The surface this nanobody covers is mostly helical, a patch of aromatic, aliphatic and charged side chains on a DUF1643 domain-containing protein from Bacillota. Every structure and change in binding here is a computer prediction, with nothing measured at the bench.

Target sequence: MFYTDKKNIESIVVMSTNNEYRYRLTRTWDSEKKFVGVLMLNPSKANSLKTDDTIMNLTNYLIDNNYGGVDIVNMYAYMATKPSDLQYRDLAYEVYNDSYITDVAAERDMLVIAWGSDIKKYVKRKREVETLLLPYAHKLQCLEDLQGKSPRHPLLLSKDWGLVPYKFRYIK

Starting nanobody: QVQLVESGGGLVQPGGRLRLSCAASGFKFPISLMQWYRQSPGTERELVAAINGILDKTDYGDSVKGRFTISRDNAKTTVYLEMNSLKPEDTATYYCSAFARFRDYWGRGTQVTVSS

Backbone model:
Amino acid sequence: MFYTDKKNIESIVVMSTNNEYRYRLTRTWDSEKKFVGVLMLNPSKANSLKTDDTIMNLTNYLIDNNYGGVDIVNMYAYMATKPSDLQYRDLAYEVYNDSYITDVAAERDMLVIAWGSDIKKYVKRKREVETLLLPYAHKLQCLEDLQGKSPRHPLLLSKDWGLVPYKFRYIK
Amino acid sequence: QVQLVESGGGLVQPGGRLRLSCAASGFKFPISLMQWYRQSPGTERELVAAINGILDKTDYGDSVKGRFTISRDNAKTTVYLEMNSLKPEDTATYYCSAFARFRDYWGRGTQVTVSS
Repeated sequence: MFYTDKKNIESIVVMSTNNEYRYRLTRTWDSEKKFVGVLMLNPSKANSLKTDDTIMNLTNYLIDNNYGGVDIVNMYAYMATKPSDLQYRDLAYEVYNDSYITDVAAERDMLVIAWGSDIKKYVKRKREVETLLLPYAHKLQCLEDLQGKSPRHPLLLSKDWGLVPYKFRYIK
Repeated sequence: QVQLVESGGGLVQPGGRLRLSCAASGFKFPISLMQWYRQSPGTERELVAAINGILDKTDYGDSVKGRFTISRDNAKTTVYLEMNSLKPEDTATYYCSAFARFRDYWGRGTQVTVSS
């Protein structure tokens, strides 16, 4: 006895015209289920079609936890190859990124803070983003690993990691 | 309907001052970013100034830093550009832009001409 199961995935990306800035990546696999906003450091190499390990791990985790889509934004829109390249970002393109962060936070019931657990990196920018998210504090979650570290980035995401409330750490 | 209406443009001598205004109306949701752009014939639009409504963060293009100031009214429906120490190279059409709910909106522009 066999059956066929067909699923569709809709993937939408918002890019700058020079293709160097990704403001938002939305993937939908079940429109009847809730979507999750996710805030990371800067865009990965994934595009509207091609995936990478970060997006794959996040998508599978959300599927297993009964969510129907993901809305990805970042602390930076610039698609830097390495962290030091962020210094070369152009204001004319980057200025829109804060608005995508707040618009996704407003639209979704939950926003997962996933910029990584290193408390000493990007402190000024993390403070700015936490300030942007003040109206949405009740929606904030993060990934916590088995050692209790949070907020974890999804690159090494395990099915055994949990979603826990995110409390602001860079503003008072 | 959503509208952005610029005003305050005109002819001014080098070293002069102008104040541009942009009134936003018809938005049924908060405006998260308001900006001024300018464009001279034969060039691409250039970011002049931006103001984020939540961070009180202002940003300026390199060519206008220290001379131009962007601000908003208390109701956050009007944005201003105070232009001081104007130079002939500031001659352009100045456009107001708003970004809200994943979309940008543009005014029709106001002309600024800096000439003797």

Numbering runs sequentially along each chain, without an antibody scheme. At the start, the binder's CDR1 and framework meet the target around Tyr96, CDR2 reaches Leu132, and CDR3 lies along the stretch from Tyr96 to Glu107. Each design is made from the best so far, the baseline, and compared with it.

Q: Does L55I improve predicted binding to the target?

A: Yes, and it becomes the baseline. In CDR2, Leu55 rests against target Glu128, Thr131 and Leu132, while isoleucine touches only the last two. Its branching, closer to the backbone, may fit that partly nonpolar spot more snugly.

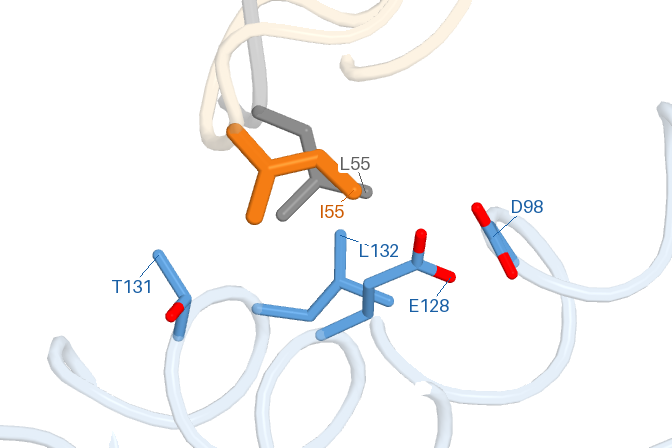
L55I, with the old side chain in gray, the new in orange, and target Asp98, Glu128, Thr131 and Leu132 in blue. These views use one predicted model apiece and draw its polar contacts as dashes; the text follows the consensus of the predictions, so the two can differ.

Q: Is the binder expected to bind better with R101Y/D104E?

A: Yes, better, and both CDR3 substitutions stay. Tyr101 keeps arginine's backbone hydrogen bond to target Asp103. Binder Asp104 only grazes target Tyr96, whereas the longer glutamate packs against it and forms a hydrogen bond. That reach may help, but neither substitution is tested alone.

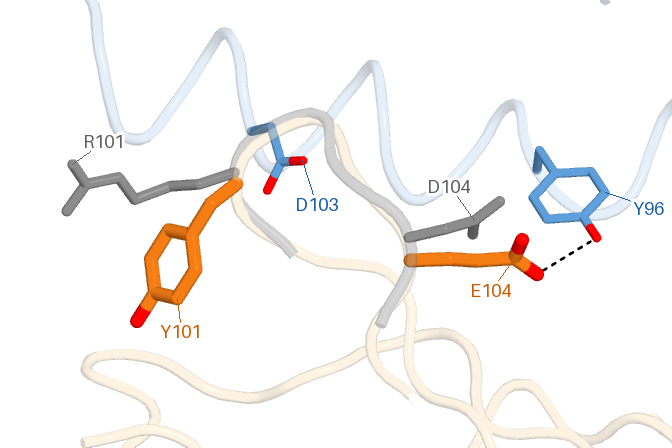
R101Y/D104E with target Tyr96 and Asp103.

Q: Is the Y101K design a better predicted binder than the baseline?

A: No, they are on par, so tyrosine stays. Lysine preserves the backbone hydrogen bond to target Asp103, while contacts elsewhere come and go. In this baseline, the ring appears dispensable.

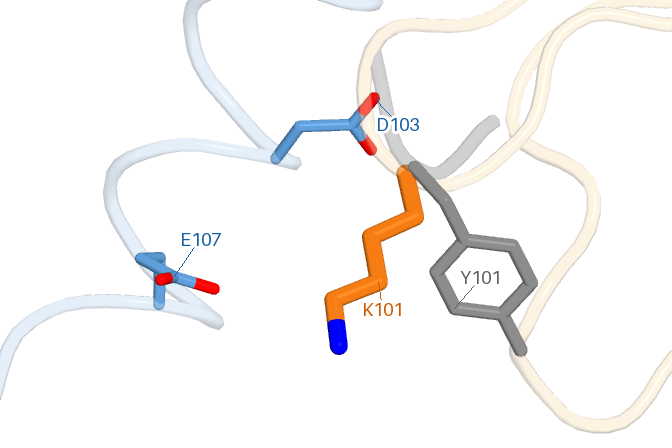
Y101K beside target Asp103 and Glu107.

Q: How does S32F/F99V rank in modelled binding?

A: Far below the baseline, and it is dropped. Ser32 in CDR1 hydrogen-bonds to target Ser99, and Phe99 in CDR3 lies against target Tyr96, Ser99 and Tyr100. The new design cannot be placed reliably on the target. Crowding at binder position 32, lost packing at 99, or both could be responsible.

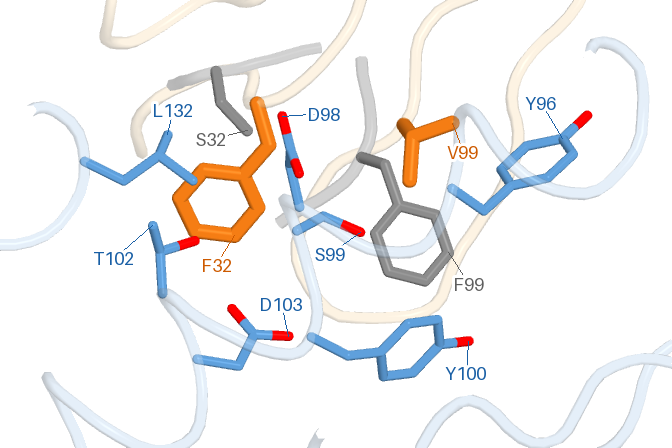
S32F/F99V among target residues including Tyr96, Ser99 and Tyr100.

Q: Is computed binding better after S32T, or not?

A: Better, yes, and it is carried forward. This CDR1 position trades its hydrogen bond to target Ser99 for one to Thr102, and settles against Asp98 and Ser99. Threonine keeps a hydroxyl and adds a methyl, which plausibly fills a little spare room.

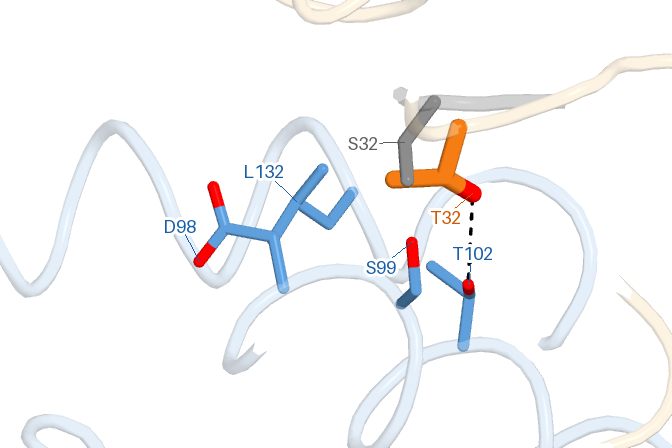
S32T near target Asp98, Ser99 and Thr102.

Q: Does F29Y loosen the binder's predicted hold?

A: No, the hold becomes firmer, and the substitution stays. Neither ring at this CDR1 position touches the target steadily, so any effect is presumably indirect. Elsewhere, binder Tyr101 gains a hydrogen bond to target Glu107, and binder Thr32 switches its hydrogen bond from target Thr102 to Ser99.

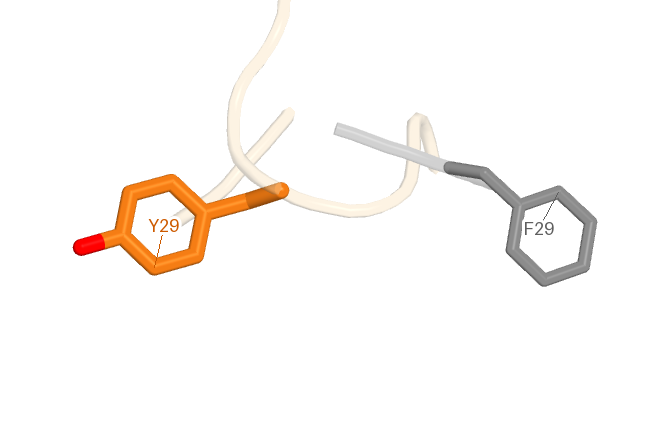
F29Y, with the old binder laid onto the new pose and no target residue near enough to draw.

Q: Does F102V improve modelled binding?

A: No, it makes it far worse, so phenylalanine remains. Phe102 in CDR3 nestles among target Arg24, Tyr100, Asp103, Val104 and Glu107, with a backbone hydrogen bond to Asp103. Valine holds none of these contacts, probably being too short to fill the site. The hydrogen bond from framework Tyr37 to target Tyr96 also disappears.

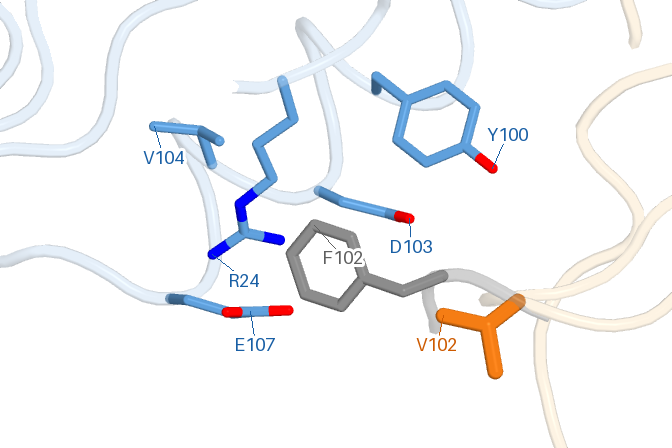
F102V with target Arg24, Tyr100, Asp103, Val104 and Glu107.

Q: Is the binder predicted to bind better with K28T?

A: No, about the same, and the baseline stands. Neither lysine nor threonine makes lasting contact from this CDR1 position, which may be why removing the charge matters little.

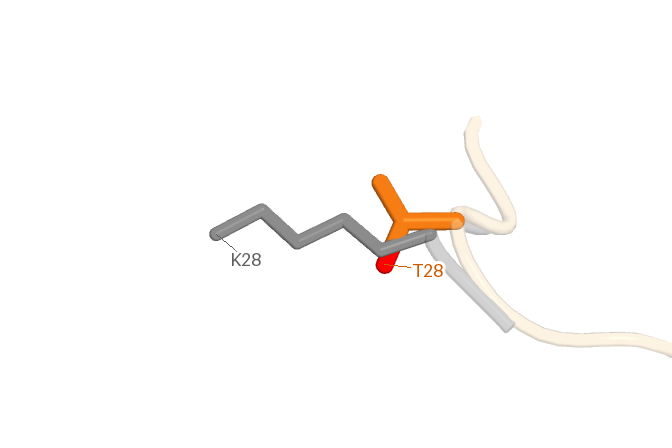
K28T, with no target residue close enough to show.

Q: Is the G53L design expected to be a better binder than the baseline?

A: Yes, and it takes over as baseline. Neither glycine nor leucine at this CDR2 position engages the target steadily, and binder Lys57 loses a salt bridge to target Asp98, so the contacts do not explain the gain. Replacing a flexible glycine might steady the loop.

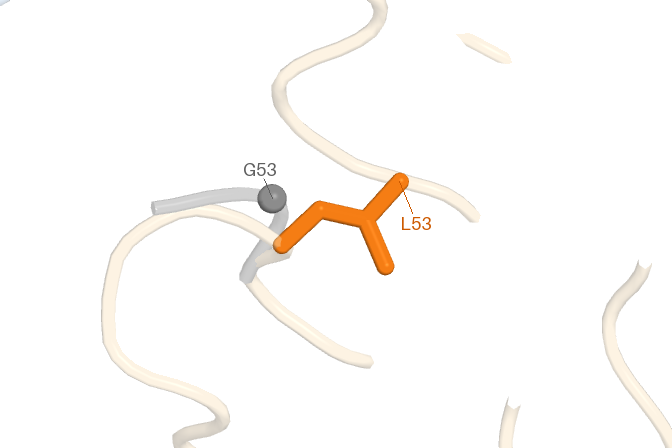
G53L, with no target residue within drawing range.

Q: Where does F99W/F102K rank in predicted binding?

A: Far below the baseline, so neither CDR3 substitution is kept. Trp99 retains the packing against target Tyr96, Ser99 and Tyr100 and adds a hydrogen bond to Asp103. Lys102 keeps the backbone bond and forms a salt bridge with target Glu107, but gives up phenylalanine's packing. F102V makes that missing ring the likelier cause, though tryptophan may contribute.

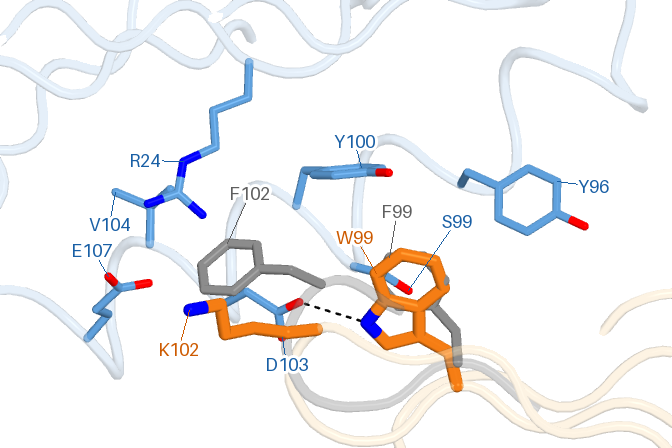
F99W/F102K amid target Arg24, Tyr96, Tyr100, Asp103 and Glu107.

Q: Is modelled binding better after Y101P, or not?

A: It is much worse, and proline is discarded. Tyr101 in CDR3 makes a backbone hydrogen bond to target Asp103, and both touches and hydrogen-bonds to Glu107. Proline loses all of this, and neighbouring Phe102 loses its own bond to target Asp103. With no amide hydrogen and a constrained backbone, proline probably disrupts the loop's fit.

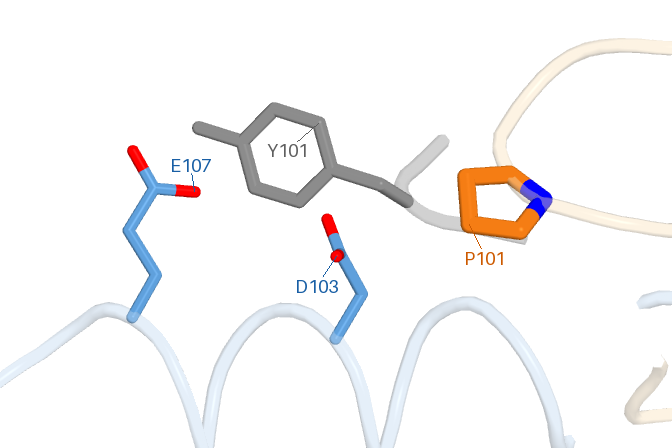
Y101P next to target Asp103 and Glu107.

Q: Does A100K loosen the computed hold on the target?

A: Yes, greatly, so alanine stays. Ala100 in CDR3 scarcely reaches target Asp103, whereas lysine forms a salt bridge with it. However, binder Phe102 loses its backbone bond to that aspartate, and binder Tyr101 lets go of target Glu107. The long side chain seems to unsettle its neighbours.

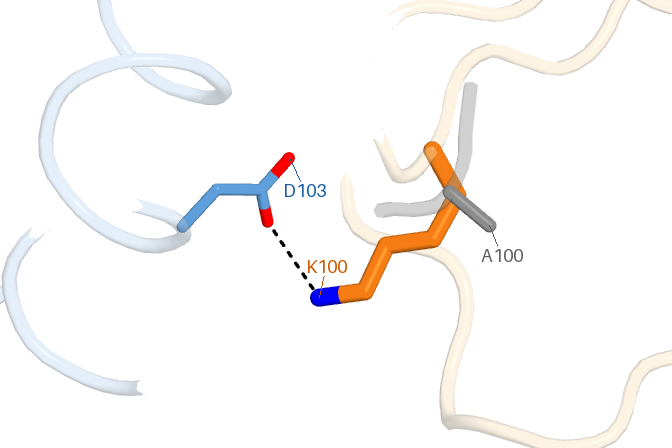
A100K with target Asp103.

Q: Does D59M improve predicted binding?

A: No, it is roughly neutral and is not adopted. Asp59 in CDR2 leans on target Leu91, and methionine reaches Val95 as well. A nonpolar side chain suits those partners chemically, yet the added contact brings no clear benefit.

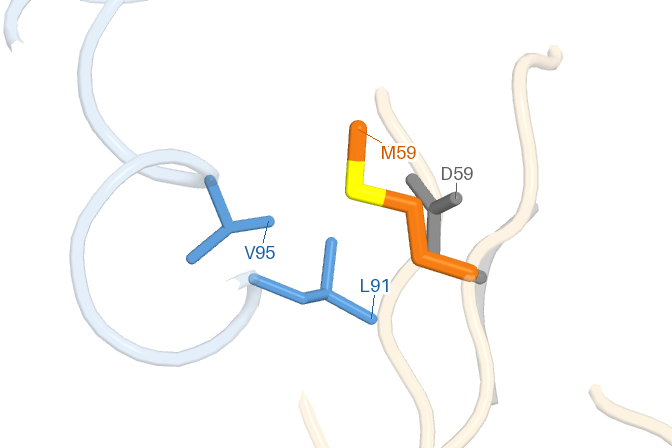
D59M alongside target Leu91 and Val95.

Q: Should we expect the binder to bind better with L33M/A100R?

A: No, far worse, and both are dropped. Leu33 in CDR1 covers target Val95 and Tyr96, while methionine meets Asp98 instead. Arg100 in CDR3 pairs with target Asp103, which alanine only brushes, and binder Gln35 loses its hydrogen bond to target Tyr96. The result echoes A100K, but either substitution could be costly.

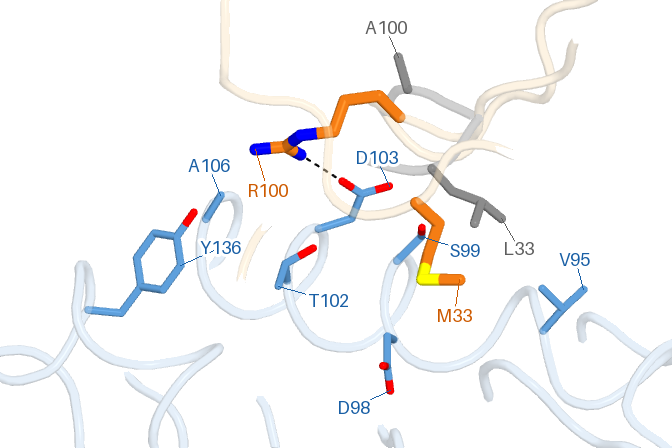
L33M/A100R with target residues including Val95, Asp98 and Asp103.

Q: Is the Y101I design a better modelled binder than the baseline?

A: No, a far poorer one, so tyrosine is retained. Isoleucine keeps this CDR3 position's backbone bond to target Asp103 but loses the contacts with Glu107. Lysine is tolerated in an earlier baseline that lacks the hydrogen bond to Glu107. Either that bond now matters, or a branched, nonpolar side chain suits this acidic spot badly.

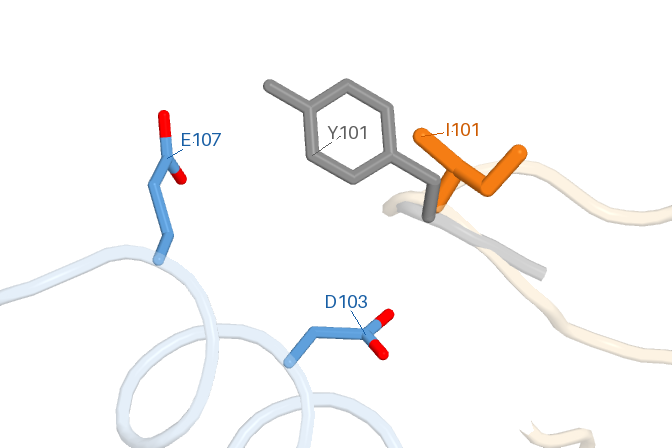
Y101I near target Asp103 and Glu107.

Q: How does I55S rank in computed binding?

A: Far below the baseline, and it is set aside. Ile55 in CDR2 sits against target Thr131 and Leu132, and with serine no trustworthy arrangement of the complex emerges. Since leucine also packs here, the site probably needs nonpolar bulk that serine lacks.

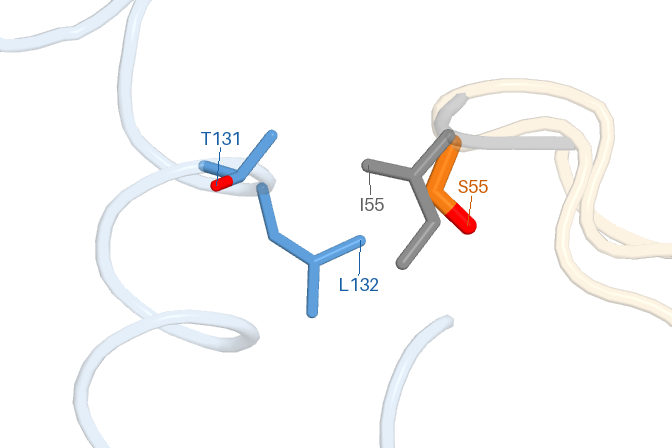
I55S laid onto the earlier design's pose, with target Thr131 and Leu132.

The best design overall is F29Y/S32T/G53L/L55I/R101Y/D104E. It has a confidently modelled interface and is predicted to bind far better than the starting nanobody.

Final sequence: QVQLVESGGGLVQPGGRLRLSCAASGFKYPITLMQWYRQSPGTERELVAAINLIIDKTDYGDSVKGRFTISRDNAKTTVYLEMNSLKPEDTATYYCSAFAYFREYWGRGTQVTVSS

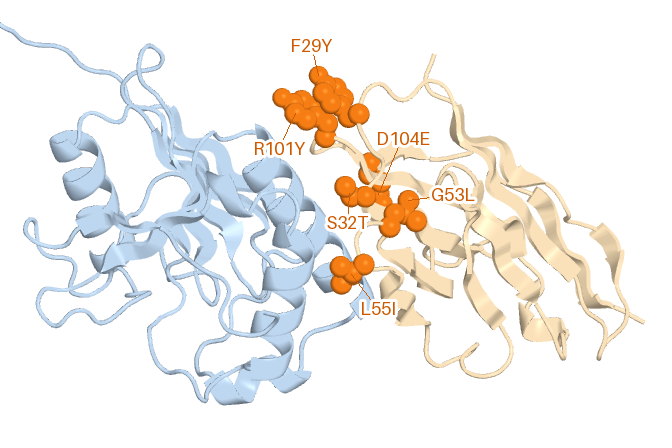
The whole final complex, with the target in pale blue, the binder in pale orange, and side chains that differ from the start as orange spheres.

What, then, does this target want? The predictions favor an aromatic CDR3: Phe99 against target Tyr96 and Tyr100, Phe102 among target Arg24, Tyr100 and Val104, and Tyr101 reaching target Glu107. Binder positions 101 and 102 make backbone hydrogen bonds to target Asp103, with a small alanine beside them at 100.

Around this core, the favored binder offers target Tyr96 hydrogen bonds from Gln35, Tyr37 and Glu104, plus nonpolar packing from Leu33. It has a small hydroxyl-bearing threonine at 32, and isoleucine at 55 against target Thr131 and Leu132. Binder Tyr29 and Leu53 help without steady contact.

The predictions disfavor shrinking binder Phe102 to valine, proline or isoleucine at 101, serine at 55, and a long basic side chain at 100. In these designs, a new salt bridge to target Asp103 or Glu107 does not appear to make up for the packing and hydrogen bonds lost alongside it.